The target was Tail protein X.

Target sequence: MQVMAEQGDTLDAICYRYYGALAGALEAVLATNPHLAELGAILPTGTPVELPNQVEQATDTQMIQLWD

Starting binder sequence: SDEEEFEETLEEGLEFFSEEQRPEAKRKFRKEYKRKVKDLERFVKKYPKLAENARRMLKYYIEDLKDEMKETAKKLNQ

Modelled complex:
């Protein structure tokens, strides 16, 4: 899924908007978009960001990790 | 600080748990928070230009923590 950075968007704001506070979301998006790490804290408006369909939740499953 | 904010939110969220559940809930959520802080430190070393982005992800977690604790307690009690 591809989205475009809106005015003033940061990578974490995009991650939170689409994934919430999901662990690993920021790293997963950077793995899919390696060049974004160099753009800094605020993305230029219209920067294309490829969002992975599934963030790797196997290492941070929400409920079961808290009680394992 | 983020740690003070986490501890305050943790204490609020413990109200969703029974007296018997609170020690284990406190221990598990503190363990999770410590893991997130360690992951943040590793991330910032790898991506120094994104340090503020990573810190905001930790703040989002803290802001959502009470709701997460409420849902966890509901599942444990029902």
């Amino acid at each position: 899924m591809q989205v475009m950075a809106e005015q003033g968007d940061t990578l974490d704001a995009i991650c939170y908007r689409y994934y919430g506070a999901l662990a690993g979301a920021l790293e997963a998006v950077l793995a899919t978009n390696p060049h974004l790490a160099e753009l800094g804290a605020i993305l230029p408006t219209g920067t294309p960001v490829e969002l992975p369909n599934q963030v790797e939740q196997a290492t941070d499953t929400q409920m079961i990790q808290l009680w394992d | 600080s983020d740690e003070e904010e986490f501890e305050e939110t943790l204490e609020e969220g413990l109200e969703f748990f029974s007296e018997e559940q609170r020690p284990e809930a406190k221990r598990k959520f503190r363990k999770e928070y410590k893991r997130k802080v360690k992951d943040l430190e590793r991330f910032v070393k790898k991506y120094p230009k994104l340090a503020e982005n990573a810190r905001r992800m930790l703040k989002y977690y803290i802001e959502d923590l009470k709701d997460e604790m409420k849902e966890t307690a509901k599942k444990l009690n029902q």

Every structure and binding effect described here was predicted by computer, and none was measured in a laboratory.

## Round 1: four substitutions

We begin with the binder's leucine 50 to tyrosine, asparagine 53 to serine, arginine 56 to glycine and tyrosine 60 to leucine. Together they were expected to weaken the complex, so the starting design remained the current lead.

From its loop, Tyr50 reached more of the target's nonpolar surface. On helix 3, however, Ser53 let go of the target's Ala41, Gly56 lost the salt bridge to its Asp12, and Leu60 could not hydrogen-bond to that aspartate. These losses probably outweighed the added packing.

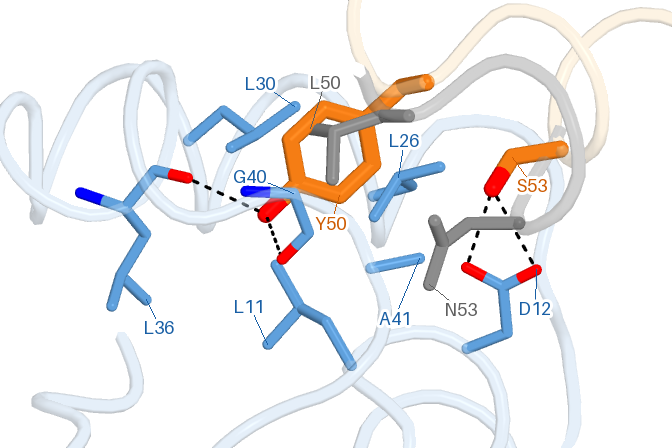
Leucine 50 to tyrosine and asparagine 53 to serine, with old side chains gray, new ones orange and target residues, including Leu11, Asp12 and Leu30, blue. In every panel, a dashed line is a polar contact in that particular model; only those that persist from model to model count as bonds in the text.

## Round 2: helices 2 and 3

Next came arginine 35 to lysine, asparagine 53 to glutamine, aspartate 64 to histidine and leucine 76 to phenylalanine. Predicted binding went sharply downward, and the set was dropped.

Arg35 had made no steady contact, but Asn53 and Asp64 had hydrogen-bonded to the target's Asp12 and Tyr16, and Leu76 had rested on its Trp67. The variant could not be placed reliably, so we cannot single out a cause.

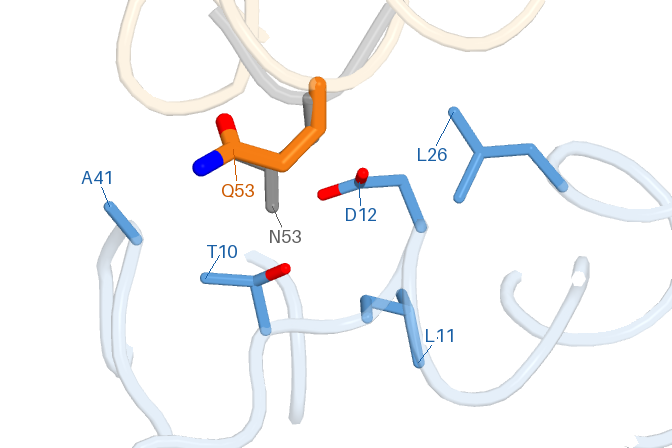
Asparagine 53 to glutamine, beside the target's Asp12, Leu26 and Ala41.

## Round 3: positions 60 and 68

For tyrosine 60 to glycine with glutamate 68 to asparagine, both on helix 3, the prediction was much weaker binding than the current lead's.

No dependable complex emerged. Glu68 had had no lasting partner, whereas Tyr60 had hydrogen-bonded to the target's Asp12 and leaned on its Tyr16. Glycine removes both interactions and tends to destabilize helices, making it the likelier cause. Neither substitution was kept.

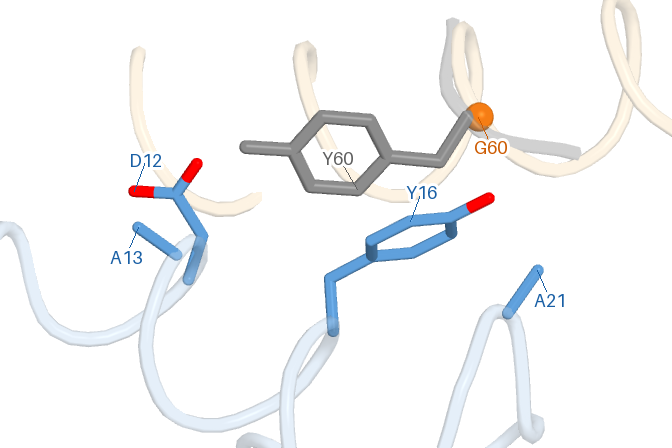
Tyrosine 60 to glycine, near the target's Asp12 and Tyr16.

## Round 4: positions 24 and 72

Given glutamate 24 to lysine on helix 2 and threonine 72 to valine on helix 3, the model expected improved binding. This became the current lead.

Both original residues had touched the target's Trp67, and both replacements still did. Lys24 added a hydrogen bond to its backbone, while Val72, with a methyl in place of a hydroxyl, also met the target's Met63. The binder's Leu76 picked up the target's Ile64. Either substitution could have helped around this greasy patch.

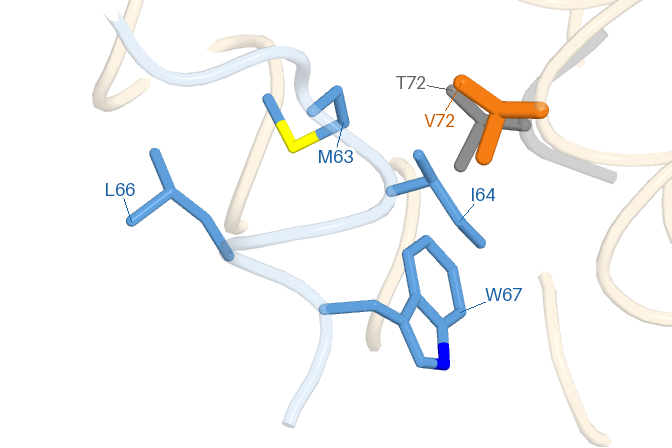
Threonine 72 to valine, among the target's Met63, Ile64 and Trp67.

## Round 5: position 39

Aspartate 39 to isoleucine, on helix 2, was expected to strengthen the complex, and it joined the current lead.

The aspartate had found no steady partner. Isoleucine settled against Ala23 in a target loop, as did the binder's Lys36 and Leu40. A hydrocarbon side chain presumably suited alanine's methyl group better than a carboxylate, which is costly to shield from water.

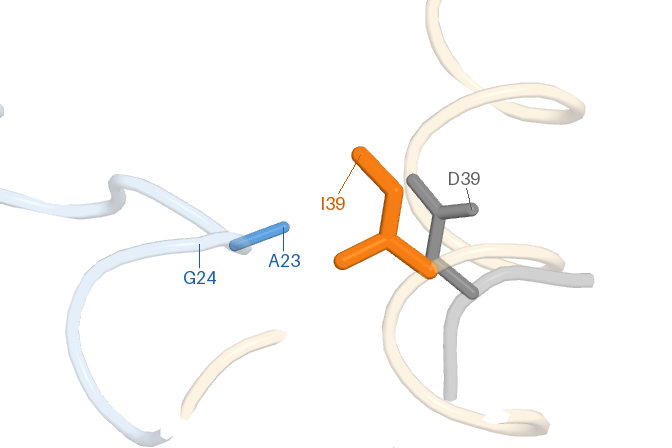
Aspartate 39 to isoleucine, beside the target's Ala23 and Gly24.

## Round 6: positions 50 and 53

With leucine 50 to tyrosine and asparagine 53 to serine, predicted binding moved steeply downward. The current lead stayed.

The binder docked differently. Where Leu50 had touched the target's Gly40, Tyr50 lay against its Pro34, His35, Ala37 and Glu38. Position 53 exchanged hydrogen bonds with the target's Asp12 and Ala41 for simple contact with Ala37. The pair apparently failed to hold this end of the interface in place.

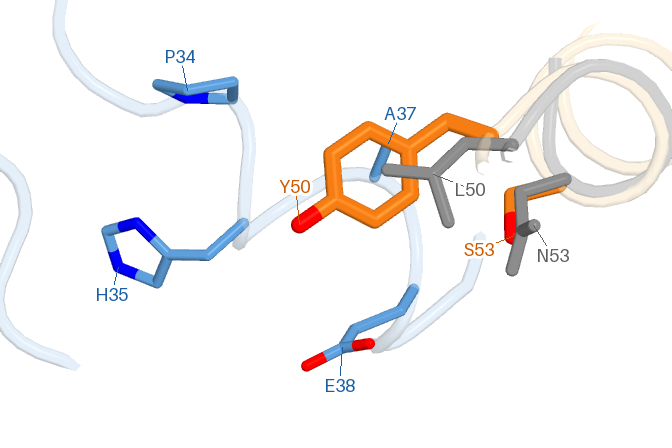
Leucine 50 to tyrosine and asparagine 53 to serine, with the old binder laid onto the new pose near the target's Pro34, His35, Ala37 and Glu38.

## Round 7: position 50

For leucine 50 to tyrosine alone, predicted binding was about unchanged relative to the current lead, and the substitution was not adopted.

The larger ring reached beyond the target's Gly40 to Leu11, Leu30 and Ala37, and hydrogen-bonded to the backbone of Leu36 and Gly40. Meanwhile, the binder's Asn53 traded packing on the target's Ala41 for Leu26. Notice that a richer set of contacts brought no clear gain.

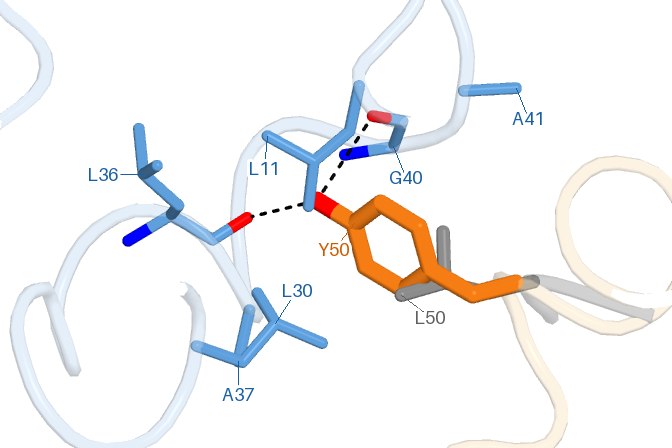
Leucine 50 to tyrosine, among the target's Leu11, Leu30, Leu36 and Gly40.

## Round 8: loop and helices

Given phenylalanine 29 to histidine, leucine 50 to tyrosine, glutamate 68 to proline and leucine 76 to glutamine, the model expected greatly diminished binding. All were discarded.

Tyr50 found the target's Leu30 and Ala37, but the binder shifted. The more polar His29 and Gln76 lost the target's Met63 and Trp67, respectively, and the binder's Phe17 and Lys24 also left Trp67. Proline, replacing a glutamate that had only grazed Met63, may have distorted helix 3.

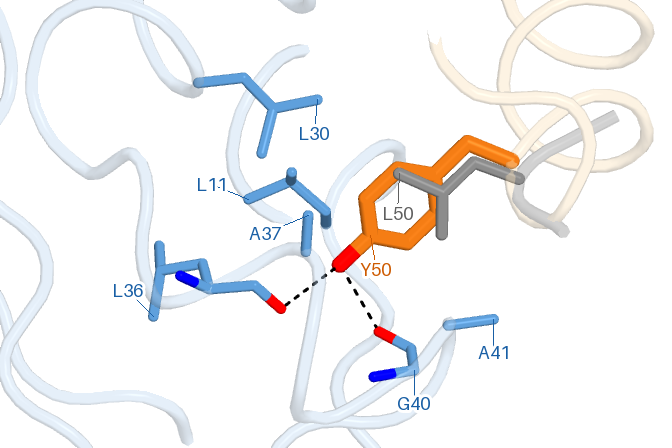
Leucine 50 to tyrosine, near the target's Leu30, Leu36 and Ala37.

## Round 9: positions 21 and 43

Glutamine 21 to phenylalanine and phenylalanine 43 to methionine, both on helix 2, were expected to weaken the complex and were not kept.

Position 21 only brushed the target's Trp67 either way. Met43 retained the target's Leu26 and Glu27 but lost Leu30, and the binder's Met57 lost the target's Leu22. Packing thinned, though these contacts did not establish which substitution was responsible.

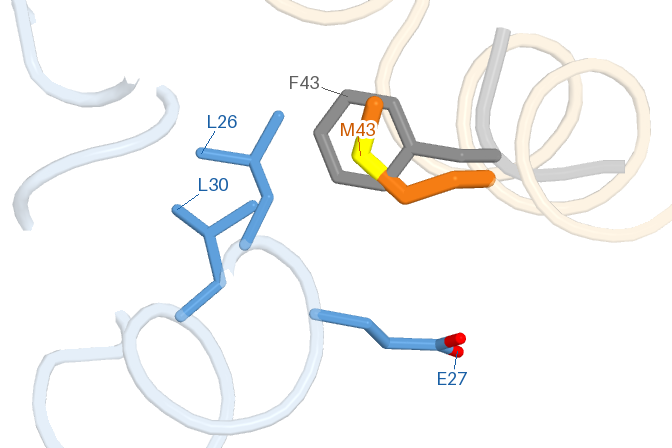
Phenylalanine 43 to methionine, beside the target's Leu26, Glu27 and Leu30.

## Round 10: position 53

With asparagine 53 to serine alone, predicted binding moved neither clearly up nor down. The current lead kept its asparagine.

The shorter serine still hydrogen-bonded to the target's Asp12 but no longer reached Ala41, and the binder's Leu50 slipped off the target's Gly40. So each half of the pair from round 6 was tolerated separately.

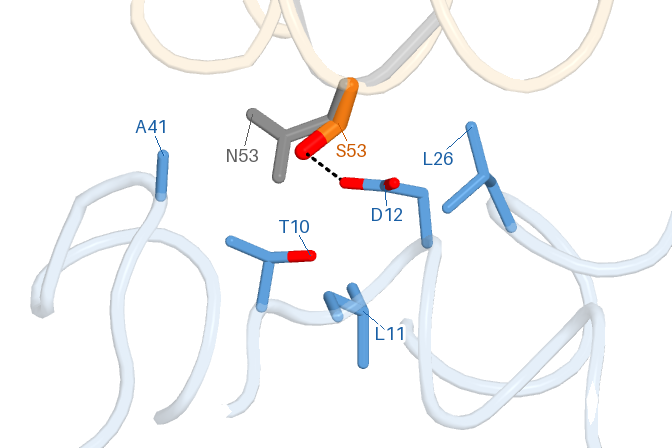
Asparagine 53 to serine, near the target's Asp12 and Ala41.

## Round 11: position 43

For phenylalanine 43 to glutamate, the prediction was binding roughly level with the current lead's, so phenylalanine stayed.

Glu43 lost the target's Leu30 and brought a like charge close to its Glu27. However, it hydrogen-bonded to that residue's backbone, and the binder's Arg42 formed a salt bridge with Glu27. These gains may have offset the poorer packing. The ring seemed dispensable, so its loss alone hardly explained round 9.

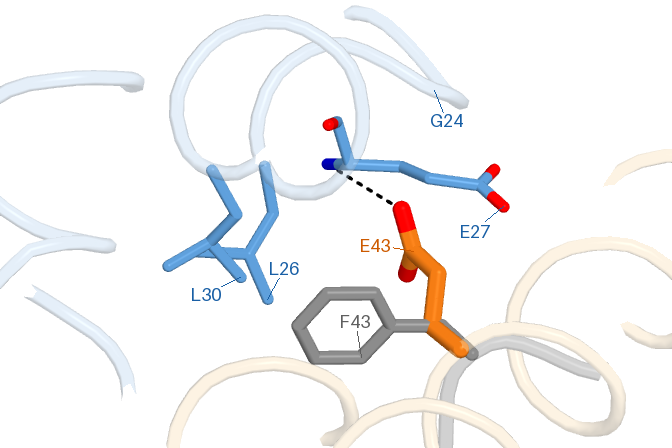
Phenylalanine 43 to glutamate, beside the target's Leu26, Glu27 and Leu30.

## Round 12: positions 31, 50, 63 and 68

Given lysine 31 to glutamate, leucine 50 to tyrosine, glutamate 63 to methionine and glutamate 68 to threonine, the model expected improved binding. All four entered the current lead.

Position 31, on helix 2, stayed out of contact. Tyr50 made much the same contacts as in round 7, while the binder's Asn53 released the target's Ala41. On helix 3, previously unengaged position 63 now laid methionine against the target's Tyr16, and Thr68 met its Thr59 and Asp60. The binder's Glu32 and Lys36 also reached Thr59.

Because tyrosine alone had been neutral, the gain probably required its companions. Removing negative charge near the target's Asp60 was one plausible contribution.

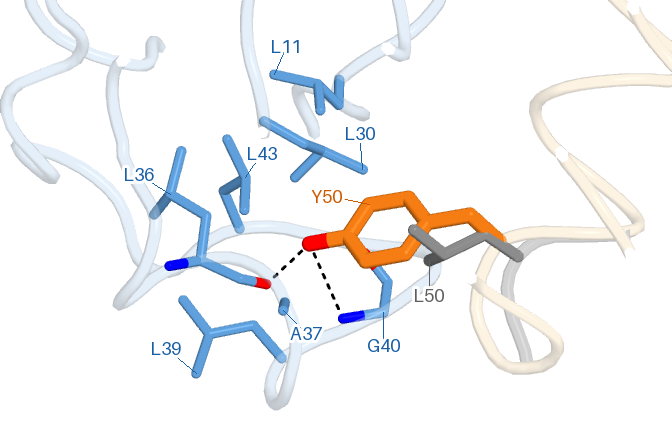
Leucine 50 to tyrosine, among the target's Leu11, Leu30, Leu36 and Gly40.

## Round 13: position 53 again

Asparagine 53 to serine, in this new background, was expected to weaken the complex severely and was set aside.

Asn53 had hydrogen-bonded to the target's Asp12 and touched its Leu26. With serine, there was no trustworthy placement. Ser53 had been tolerated beside Leu50, yet every design pairing it with Tyr50 fared worse, suggesting that these positions depended on each other.

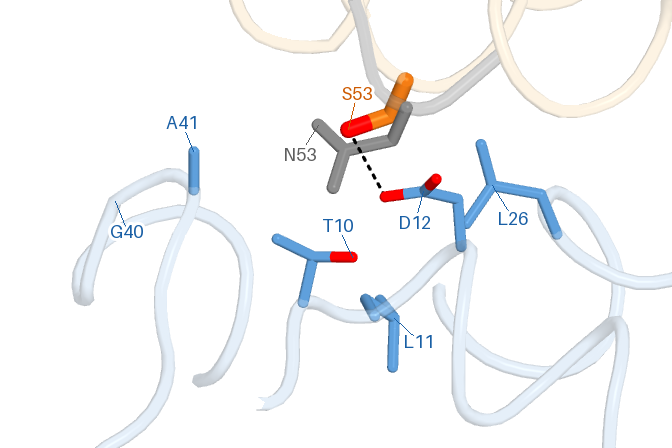
Asparagine 53 to serine, near the target's Asp12 and Leu26.

## Round 14: position 9

Threonine 9 to lysine left predicted binding essentially flat and was not carried forward.

Neither side chain engaged the target from this spot on helix 1, which probably explained the indifference. Elsewhere, the binder's Tyr60 lost touch with the target's Ala21, at no evident cost.

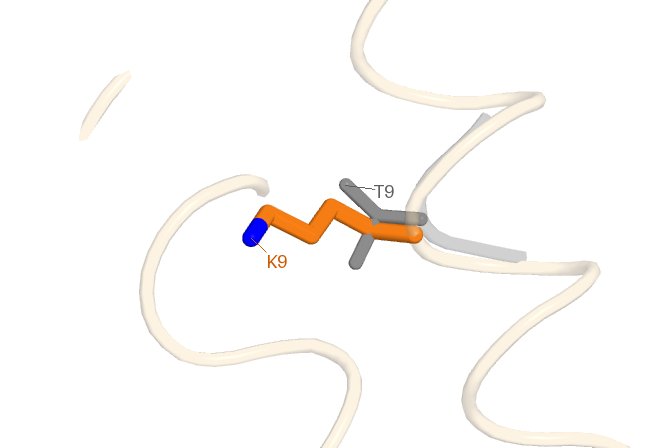
Threonine 9 to lysine, with no target residue close enough to be drawn.

## Round 15: positions 24, 43, 56 and 57

For lysine 24 to arginine, phenylalanine 43 to leucine, arginine 56 to tyrosine and methionine 57 to arginine, predicted binding fell far below that of the current lead, which was retained.

All four original residues had contacted the target, and the variant had no reliable docking position. Tyrosine could not replace Arg56's salt bridge to the target's Asp12. Arg57 put a charge where methionine had nestled among the target's Cys15, Ala21, Leu22 and Leu26. Both were plausible causes, but neither was tested alone.

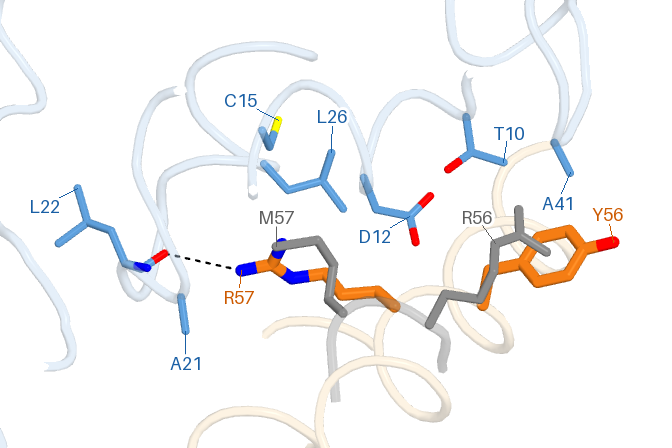
Methionine 57 to arginine and arginine 56 to tyrosine, near the target's Asp12, Cys15 and Leu26.

## Round 16: position 24

Given lysine 24 to tryptophan, the model expected diminished binding, and lysine stayed.

By now Lys24 had both a hydrogen bond to the backbone of the target's Trp67 and a salt bridge to its Asp68. Tryptophan still touched Trp67 but made neither bond, and the binder's Phe17 and Ala25 lost that residue. A bulky ring seemed a poor substitute for a flexible, positive side chain.

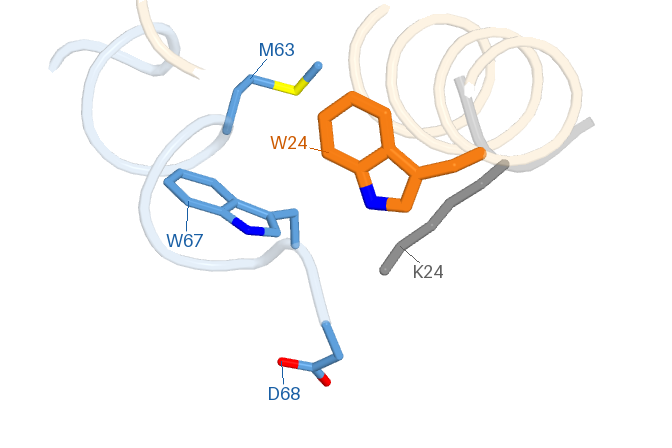
Lysine 24 to tryptophan, beside the target's Trp67 and Asp68.

## What the predictions favored

The best design came from round 12 and carried the substitutions of rounds 4, 5 and 12. It was predicted to bind far better than the starting design, with a confidently modelled interface.

Final binder sequence: SDEEEFEETLEEGLEFFSEEQRPKAKRKFREEYKRKVKILERFVKKYPKYAENARRMLKYYIMDLKDTMKEVAKKLNQ

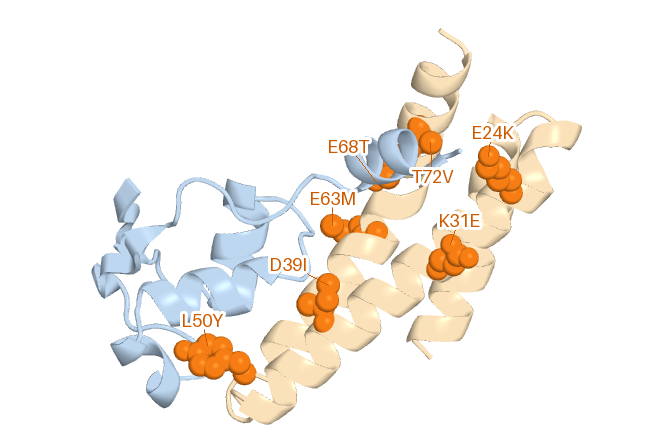
The whole final complex, with the target pale blue, the binder pale orange and side chains that differ from the start as orange spheres.

Around the target's Asp12 and Tyr16, the predictions favored hydrogen-bonding and charged partners from the binder's Asn53, Arg56, Tyr60 and Asp64, with nonpolar Met57 and Met63 alongside. Around the target's Met63, Ile64 and Trp67, they favored hydrophobic cover from the binder's Phe17, Phe29, Val72 and Leu76, with positive Lys24 at the edge. Much of this evidence came from grouped substitutions.

The clearest individual gain was nonpolar Ile39 against the target's Ala23. Binder positions 9 and 43 tolerated a charged replacement, and Tyr50 suited the patch around the target's Leu30 when Asn53 accompanied it.

The predictions argued against pairing Tyr50 with Ser53 and against tryptophan at position 24. More tentatively, they warned against glycine or proline within helix 3, a charge at position 57, and polar replacements at positions 29 and 76.